Biochemist: The target is a DUF4325 domain-containing protein from Fusobacterium: MKIKVFEIIGGQFAVSAEKGKTLYDSIVKNISLGEIPIILDFEGIEMTISTFFNLAYGELFKDYTEEEVEKLVKFENAKEISLSQIKQVKINALKLYRRGVD

The starting antibody Fv is: VH: QVQLQHSGGGLEQPGGSLRISCAASGFTSPFFLSSWVRQAPGKGLQWVSTIIDDDDSPHYADSVRGRFTVSRDTSKNMVYLQMNSLRVEDTALYYCVKTYLLRQFWGQGTLVTVSS VL: DIQMTQSPATLSVSPGETVTLSCRASQSITYSVAWYRHKAGQAPMILVSGIFPRASGAPARFSGSGYGTEFTLTITSLQSEDFAVYYCLQHSNGLYTFGQGTKVEVK

Structure prediction before any mutation:
């Protein structure tokens, strides 16, 4: 399932927790519908912040391991800074939600 | 601990109506699908309907479309199946299924019998 | 609509054996397959969900594979609770189709 992030958050700026939550809800809905893997297409996104990814992506580590999340969710057309933020958000989420698990 | 409790069911005549329901407890997330799956005597599993909890977008199998209505009351964590214009082939054990991510929670089922 | 065809219809085996069950979709469903075990008197249990070889909470002896139209469920070292009916399911856009089932019975 390809999700155009621009369409889900209604614009080019992924710079709030609220927009992160909106994307998270769309991810959860599509996984629940069996539309897997989820491909997040960042075409048209001009800016992202780690707070956005904490909600949109980091919350998935409550329910799944690192390997499982990486199979469920893929990124396309993300800028290098966004990919760096995603990596750091993953590291922090694993410490927060998966300590002593796996 | 997720628990699903069925209610309703019973015996009805062809052309009659029944409403069955499913109460959920132990959920900590507001985002899930609610589905009905049935099994007729001696038959396999058959999907009946799905309602999406976040936007009330119901889906139906062709065999029940126009006769059955799925609905929910999120304040009570209830899902309902209104079955109208019942037919003998609707006789089955009806399961409530709740889906969150790739996890599925099944109730024990409620029996609906349609006979003259 | 997509049709799901399971084979074999019945499989007679002994405890501890390894078996493979098959499911074919009438058209490509990519990874949108699930496998269920249904024991008499119990609710069905999910074993495999899509892209993962095993659903969370399913016993380690279960493994699913496949893509497109051909899917398999492998059960290693069958246990007493594994003598049951197994269903494959396609699930896409909230629409579901079950296969007719494979009965696994004691030899």
């Amino acid at each position: 399932m390809k999700i155009k992030v621009f369409e889900i958050i209604g614009g080019q700026f992924a710079v709030s927790a609220e927009k992160g939550k909106t994307l998270y809800d769309s991810i959860v809905k599509n996984i629940s519908l069996g539309e897997i893997p989820i491909i997040l297409d960042f075409e048209g996104i001009e800016m992202t912040i780690s707070t956005f990814f904490n909600l949109a992506y980091g919350e998935l580590f409550k329910d799944y391991t690192e390997e499982e999340v990486e199979k469920l969710v893929k990124f396309e057309n993300a800028k290098e800074i966004s990919l760096s933020q995603i990596k750091q958000v993953k590291i922090n989420a694993l410490k927060l939600y998966r300590r002593g698990v796996d | 601990q997720v628990q699903l409790q069925h209610s309703g069911g019973g015996l009805e005549q062809p052309g009659g109506s029944l409403r069955i329901s499913c109460a959920a407890s132990g959920f900590t997330s507001p985002f899930f699908l609610s589905s009905w799956v049935r099994q007729a005597p001696g038959k396999g599993l058959q999907w009946v309907s799905t309602i999406i909890d976040d936007d009330d977008s119901p889906h139906y199998a062709d065999s029940v479309r126009g006769r059955f209505t799925v609905s929910r009351d999120t304040s009570k964590n209830m899902v309902y199946l209104q079955m109208n214009s019942l037919r003998v082939e609707d006789t089955a054990l009806y399961y409530c299924v709740k889906t969150y991510l790739l996890r599925q929670f099944w109730g024990q089922g409620t029996l609906v019998t349609v006979s003259s | 609509d997509i049709q799901m065809t399971q084979s074999p219809a019945t499989l007679s085996v002994s405890p501890g054996e390894t078996v493979t069950l098959s499911c074919r979709a009438s058209q490509s469903i990519t990874y949108s397959v699930a496998w269920y075990r249904h024991k008499a008197g119990q609710a069905p249990m999910i074993l495999v969900s899509g892209i993962f070889p095993r659903a969370s909470g399913a016993p380690a002896r279960f493994s699913g594979s496949g893509y497109g139209t051909e899917f398999t469920l492998t059960i290693t070292s069958l246990q007493s609770e594994d003598f049951a009916v197994y269903y494959c399911l396609q699930h896409s856009n909230g629409l579901y189709t079950f296969g007719q089932g494979t009965k696994v019975e004691v030899k």

Where do they meet?

Structural biologist: On target residues 24–37 and 63–72, both mixing helix and loop. H: and L: mark the antibody's heavy and light chains, numbered sequentially; unprefixed residues are the target's. Structures and binding effects alike are computed, without experimental testing.

Biochemist: With that baseline, what about H:leucine 101 to glycine and L:histidine 91 to phenylalanine?

Structural biologist: The leucine contacts Val28, Ile31, Asp63 and Tyr64; the histidine grazes Leu33 and Gly34. Predicted binding is reduced. Phenylalanine meets Gly34, but glycine keeps only a backbone hydrogen bond to Ser32, and L:Ser92 loses Glu35. Here the losses may outweigh the gain.

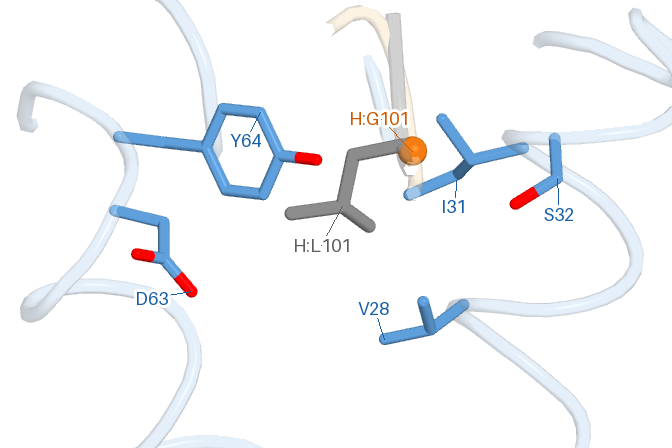
H:leucine 101 to glycine near Val28 and Tyr64, with old side chains gray, new orange and target blue. In every panel, a dashed line is a polar contact in that particular model; the text goes by what most predictions agree on, which may be fewer bonds.

Biochemist: And H:leucine 101 to glycine with H:arginine 103 to methionine?

Structural biologist: Beside the leucine's packing, the arginine forms a salt bridge with Asp63. This mutant scores far below the baseline. It cannot be placed reliably, so contacts offer no explanation.

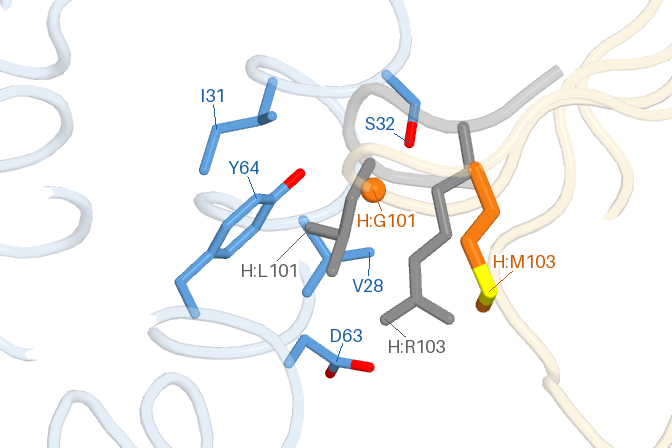
H:leucine 101 to glycine and H:arginine 103 to methionine, overlaid on the baseline pose near Asp63.

Biochemist: What about H:threonine 99 to valine, H:arginine 103 to serine and L:tyrosine 96 to tryptophan?

Structural biologist: Threonine touches Ser32, arginine pairs with Asp63, and tyrosine has no stable contact. The mutant comes out ahead in the prediction, becoming the baseline. Valine keeps Ser32, while the others make no lasting contact. The salt bridge appears dispensable, but the gain is unexplained.

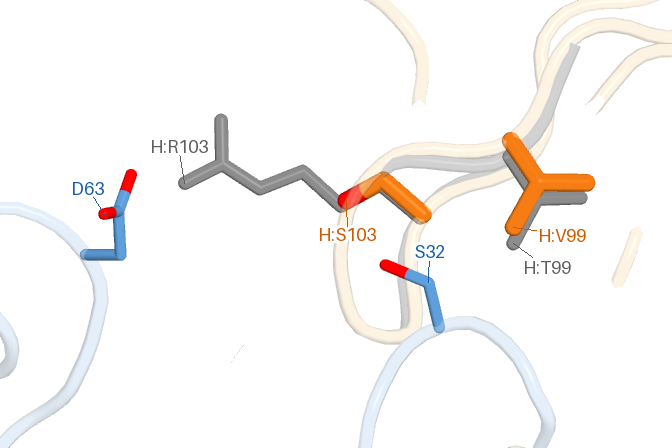
H:threonine 99 to valine and H:arginine 103 to serine, with Ser32 and Asp63.

Biochemist: H:phenylalanine 32 to tyrosine and H:leucine 101 to histidine?

Structural biologist: Phenylalanine rests against Val28, Lys29 and Ser32; leucine still reaches Ile31 and Tyr64. Predicted binding is sharply reduced. The new tyrosine disengages, and histidine hydrogen-bonds to Tyr64 but leaves Ile31. H:Leu102 loses its backbone bond to Tyr64, possibly a costly exchange.

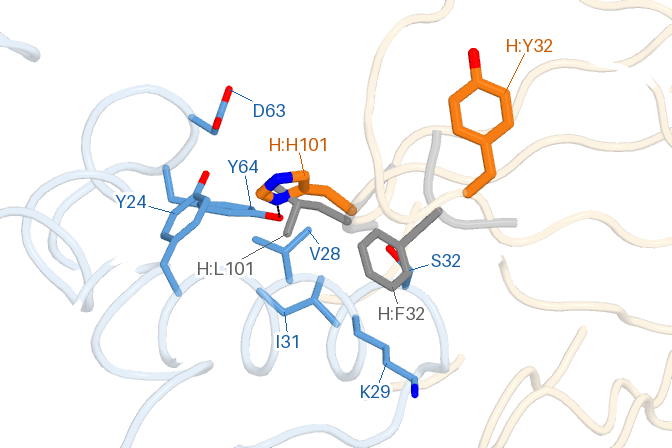
H:leucine 101 to histidine and H:phenylalanine 32 to tyrosine, near Val28 and Tyr64.

Biochemist: L:proline 53 to histidine with L:histidine 91 to phenylalanine?

Structural biologist: Proline has no consistent partner, and L:His91 touches Gly34. The pair is predicted to strengthen binding and is kept. L:His53 meets Tyr64 and hydrogen-bonds to Glu68, while L:Phe91 adds hydrophobic contact with Ile36. Either could help.

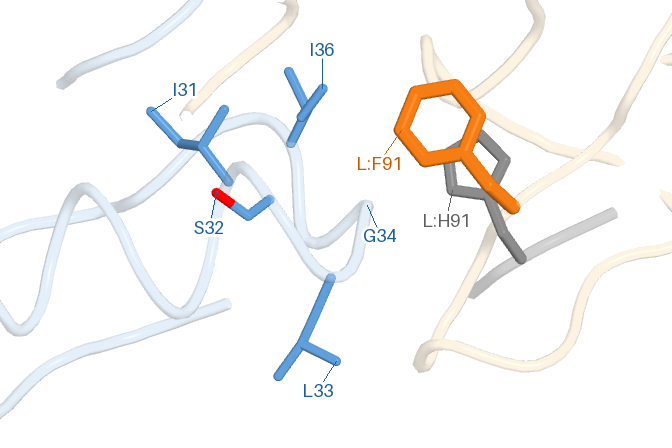
L:histidine 91 to phenylalanine beside Gly34 and Ile36.

Biochemist: How about H:phenylalanine 32 to tyrosine, H:leucine 101 to methionine and L:phenylalanine 52 to alanine?

Structural biologist: Both heavy-chain residues touch Val28; L:Phe52 covers Glu68, Lys71 and Leu72. The mutant scores below the baseline. Tyrosine and methionine stay engaged, but alanine loses the helix contacts, plausibly the main cost.

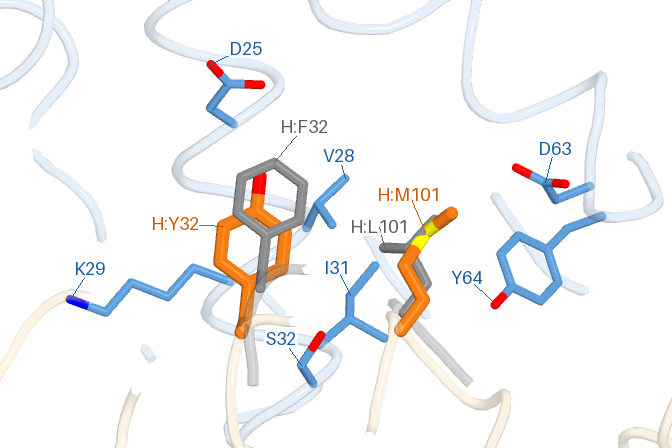
H:leucine 101 to methionine and H:phenylalanine 32 to tyrosine, around Val28 and Lys29.

Biochemist: H:leucine 102 to isoleucine, H:serine 103 to tyrosine and L:phenylalanine 91 to tyrosine?

Structural biologist: Leucine sits among Ile31, Tyr64 and Leu72, serine brushes Tyr64, and phenylalanine contacts Gly34 and Ile36. By the model, this mutant is far less likely to bind. Its placement is uncertain, leaving the cause open.

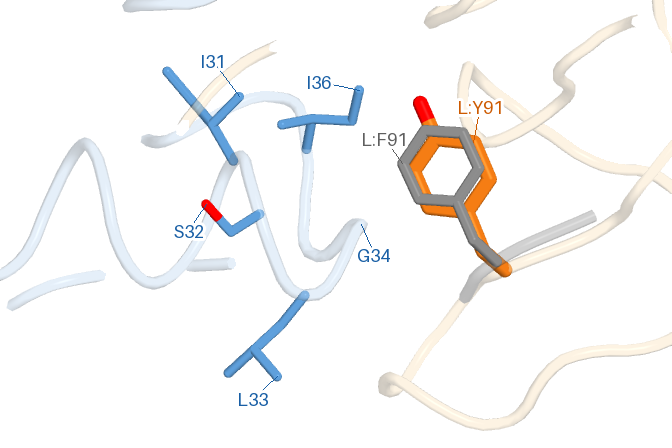
L:phenylalanine 91 to tyrosine near Gly34 and Ile36.

Biochemist: And L:phenylalanine 91 to isoleucine with L:asparagine 93 to threonine?

Structural biologist: The ring lies against Gly34 and Ile36; asparagine bonds to Leu33, backbone to backbone. Predicted binding is greatly reduced. Both replacements only skim the target, perhaps because side chains branching near the backbone fit poorly here.

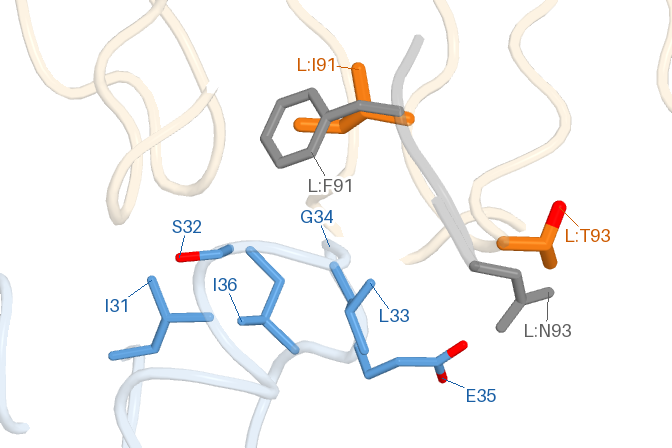
L:phenylalanine 91 to isoleucine and L:asparagine 93 to threonine, along Leu33 to Ile36.

Biochemist: L:serine 32 to methionine with L:phenylalanine 91 to tyrosine?

Structural biologist: Both originals touch Gly34. The mutant comes out behind in the prediction. Methionine retains that contact but tyrosine loses its hold, suggesting its hydroxyl is poorly accommodated.

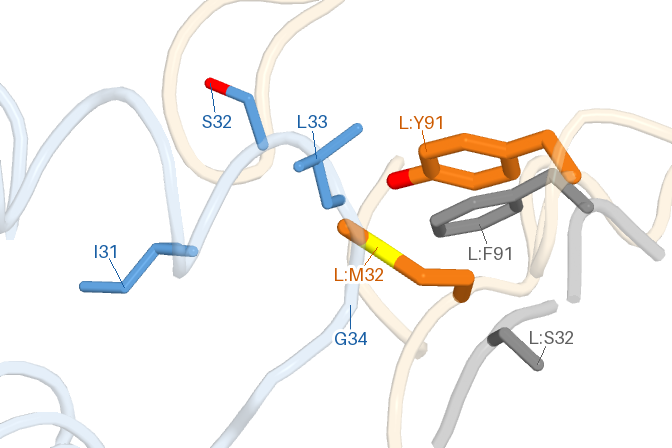
L:phenylalanine 91 to tyrosine and L:serine 32 to methionine near Gly34, with the old binder overlaid on the new pose.

Biochemist: What about H:leucine 101 to glycine with L:asparagine 93 to glycine?

Structural biologist: Leucine contacts Val28, Ile31, Leu60 and Tyr64; asparagine holds Leu33's backbone. Predicted binding is improved, and both substitutions join the baseline. The glycines preserve the backbone bonds to Ser32 and Leu33, and L:Gly93 adds one to Glu35, possibly through greater flexibility. H:Gly101 also appears in losing mutants, so its value may depend on context.

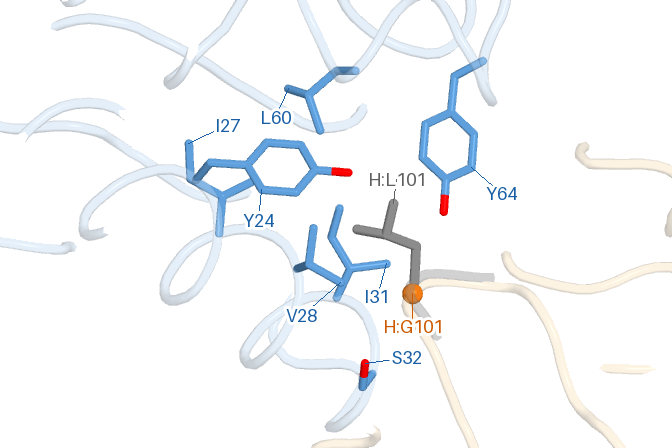
H:leucine 101 to glycine near Val28, Ile31 and Ser32.

Biochemist: L:serine 32 to glycine and L:histidine 53 to arginine?

Structural biologist: Serine touches Gly34; histidine engages Tyr64 and Glu68. These are predicted to weaken binding. Arginine gains a salt bridge to Glu68 and a bond to Asp63's backbone, but glycine scarcely reaches Gly34. Lost packing, or the cost of immobilizing arginine, may outweigh those bonds.

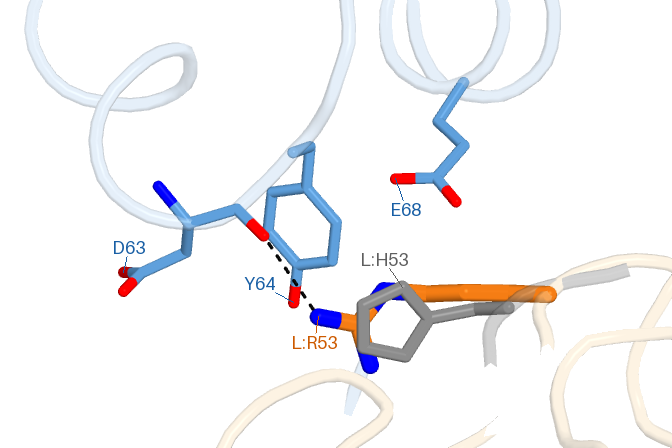
L:histidine 53 to arginine with Asp63, Tyr64 and Glu68.

Biochemist: L:tyrosine 31 to aspartate with L:phenylalanine 91 to glycine?

Structural biologist: Tyrosine spans Ile36, Pro37 and Lys71; phenylalanine covers Gly34. The mutant falls far behind in the prediction. Aspartate retains only Ile36, adding a bond to its backbone, and glycine makes little contact. Removing both rings probably sacrifices too much packing.

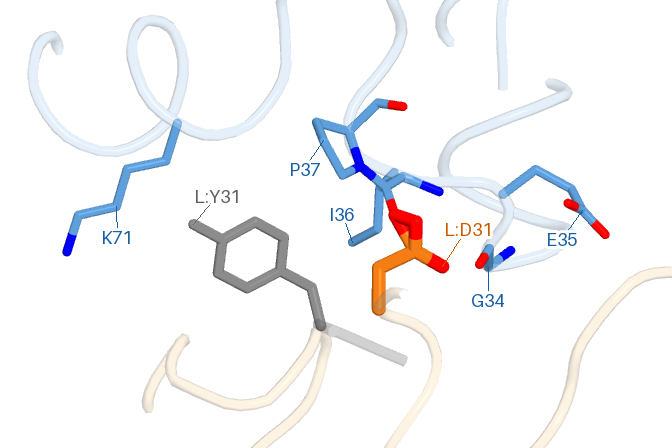
L:tyrosine 31 to aspartate near Ile36, Pro37 and Lys71.

Biochemist: And L:serine 32 to histidine with L:glycine 93 to alanine?

Structural biologist: Serine meets Gly34; glycine's backbone bonds to Leu33 and Glu35. Predicted binding is much reduced. Histidine bonds to Gly34's backbone and touches Ile36, but alanine loses Glu35. Even a methyl group may restrict this loop.

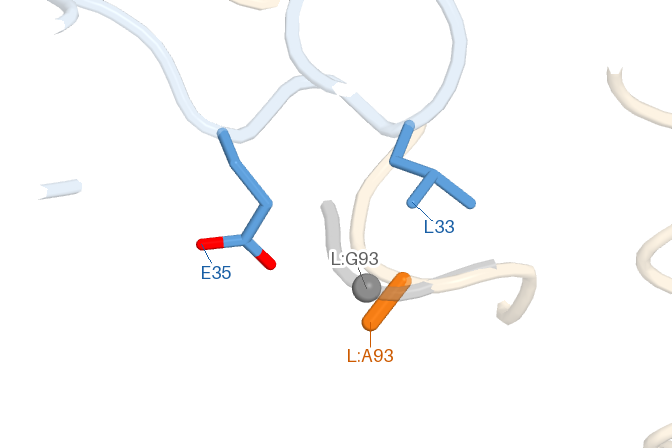
L:glycine 93 to alanine beside Leu33 and Glu35.

Biochemist: H:aspartate 54 to serine with L:tyrosine 31 to methionine?

Structural biologist: Aspartate forms a salt bridge with Lys29; tyrosine covers Ile36, Pro37 and Lys71. Predicted binding is essentially unchanged, so the baseline stays. Serine hydrogen-bonds to Lys29, and methionine keeps the ring's partners while adding Leu72, so both seem adequate substitutes.

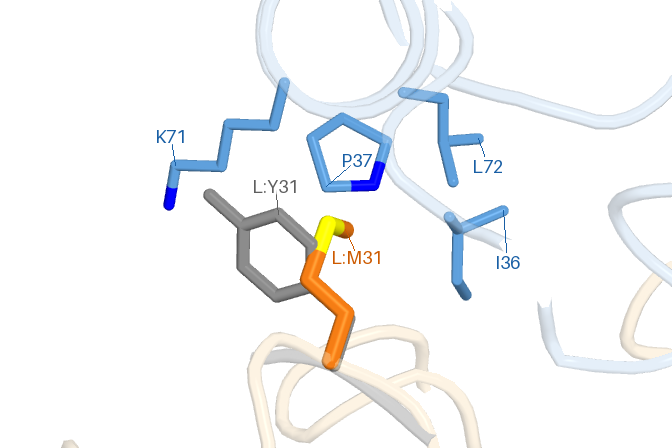
L:tyrosine 31 to methionine among Ile36, Pro37, Lys71 and Leu72.

Biochemist: How about H:leucine 102 to methionine and L:phenylalanine 91 to isoleucine?

Structural biologist: Leucine nestles against Ile31 and Tyr64, phenylalanine against Gly34. This scores below the baseline. Methionine adds Leu72, but L:Phe52 loses it, and isoleucine shifts to Leu33. Packing seems redistributed to a poorer fit.

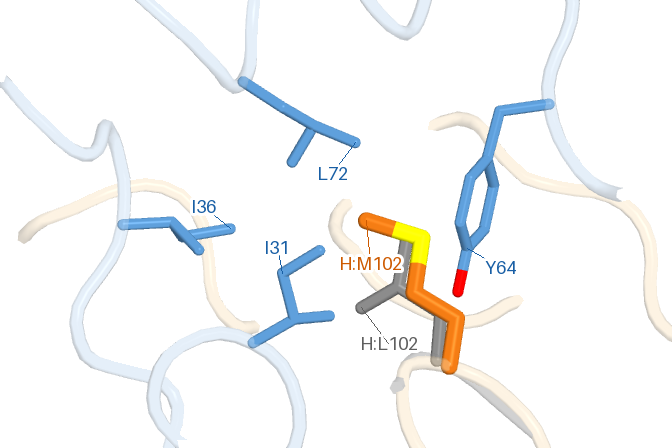
H:leucine 102 to methionine near Ile31, Tyr64 and Leu72.

Biochemist: H:valine 99 to threonine with H:leucine 102 to isoleucine?

Structural biologist: Valine touches Ser32; leucine contacts Ile31 and bonds through its backbone to Tyr64. The pair is predicted to weaken binding greatly. Threonine keeps Ser32, while isoleucine touches Asp63 and Tyr64 but loses Ile31 and the bond. Shape appears to matter beyond hydrophobicity.

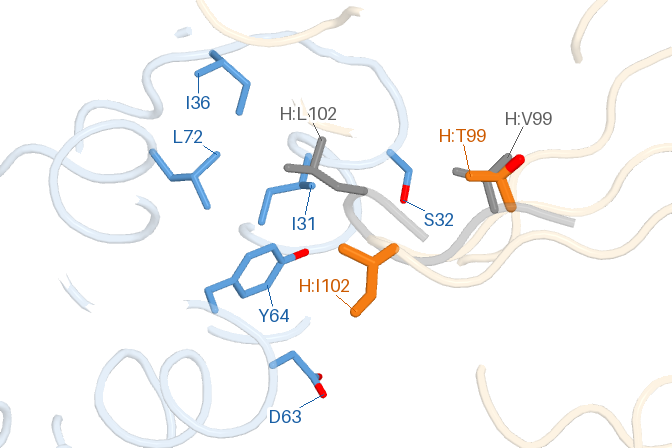
H:leucine 102 to isoleucine and H:valine 99 to threonine, near Ile31, Ser32 and Tyr64.

Biochemist: And H:leucine 102 to alanine, L:serine 92 to arginine and L:glycine 93 to glutamate?

Structural biologist: Leucine meets Ile31 and Tyr64; both light-chain residues hydrogen-bond to Glu35. Predicted binding is reduced. Arginine pairs with Glu35, but the new glutamate brings a like charge close, and alanine loses Ile31. Repulsion and lost packing may both contribute.

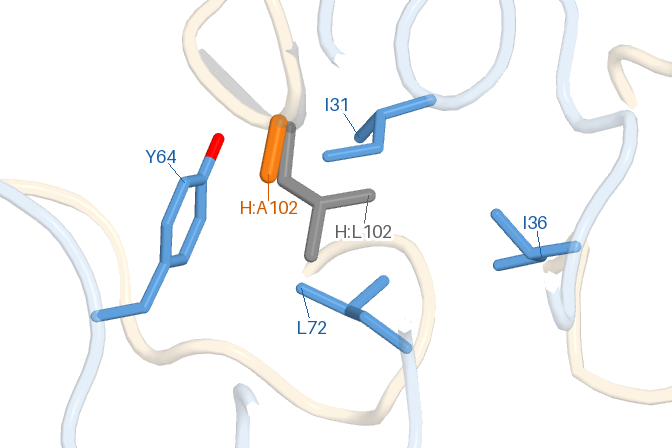
H:leucine 102 to alanine near Ile31 and Tyr64.

Biochemist: Which design is best overall?

Structural biologist: The one carrying H:Val99, H:Gly101, H:Ser103, L:His53, L:Phe91, L:Gly93 and L:Trp96. Its predicted binding is far better than the start's, with a confidently modeled interface: VH: QVQLQHSGGGLEQPGGSLRISCAASGFTSPFFLSSWVRQAPGKGLQWVSTIIDDDDSPHYADSVRGRFTVSRDTSKNMVYLQMNSLRVEDTALYYCVKVYGLSQFWGQGTLVTVSS VL: DIQMTQSPATLSVSPGETVTLSCRASQSITYSVAWYRHKAGQAPMILVSGIFHRASGAPARFSGSGYGTEFTLTITSLQSEDFAVYYCLQFSGGLWTFGQGTKVEVK

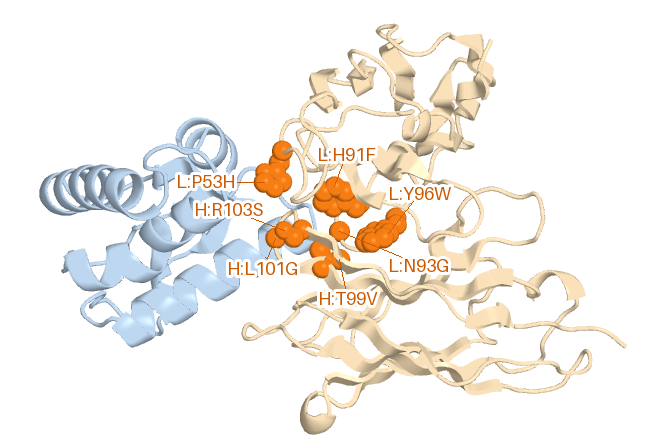
The final complex, target pale blue and binder pale orange, with changed side chains as orange spheres.

Biochemist: What does this target want from a binder?

Structural biologist: The predictions favor leucine at H:102 against Ile31 and Tyr64, and phenylalanines at H:32 by Val28, L:52 by Leu72 and L:91 over Gly34. L:31 suits a large side chain such as tyrosine or methionine. Around this packing they favor hydrogen bonds: L:His53 to Glu68, a polar H:54 to Lys29, and the backbones of H:Gly101, H:Leu102 and L:Gly93 to Ser32, Tyr64 and the Leu33–Glu35 stretch, respectively.

They disfavor isoleucine at H:102, tyrosine or smaller residues at L:91, replacing L:Ser32 or L:Gly93, and trading packing for salt bridges. Because the substitutions come in groups, each preference remains an inference.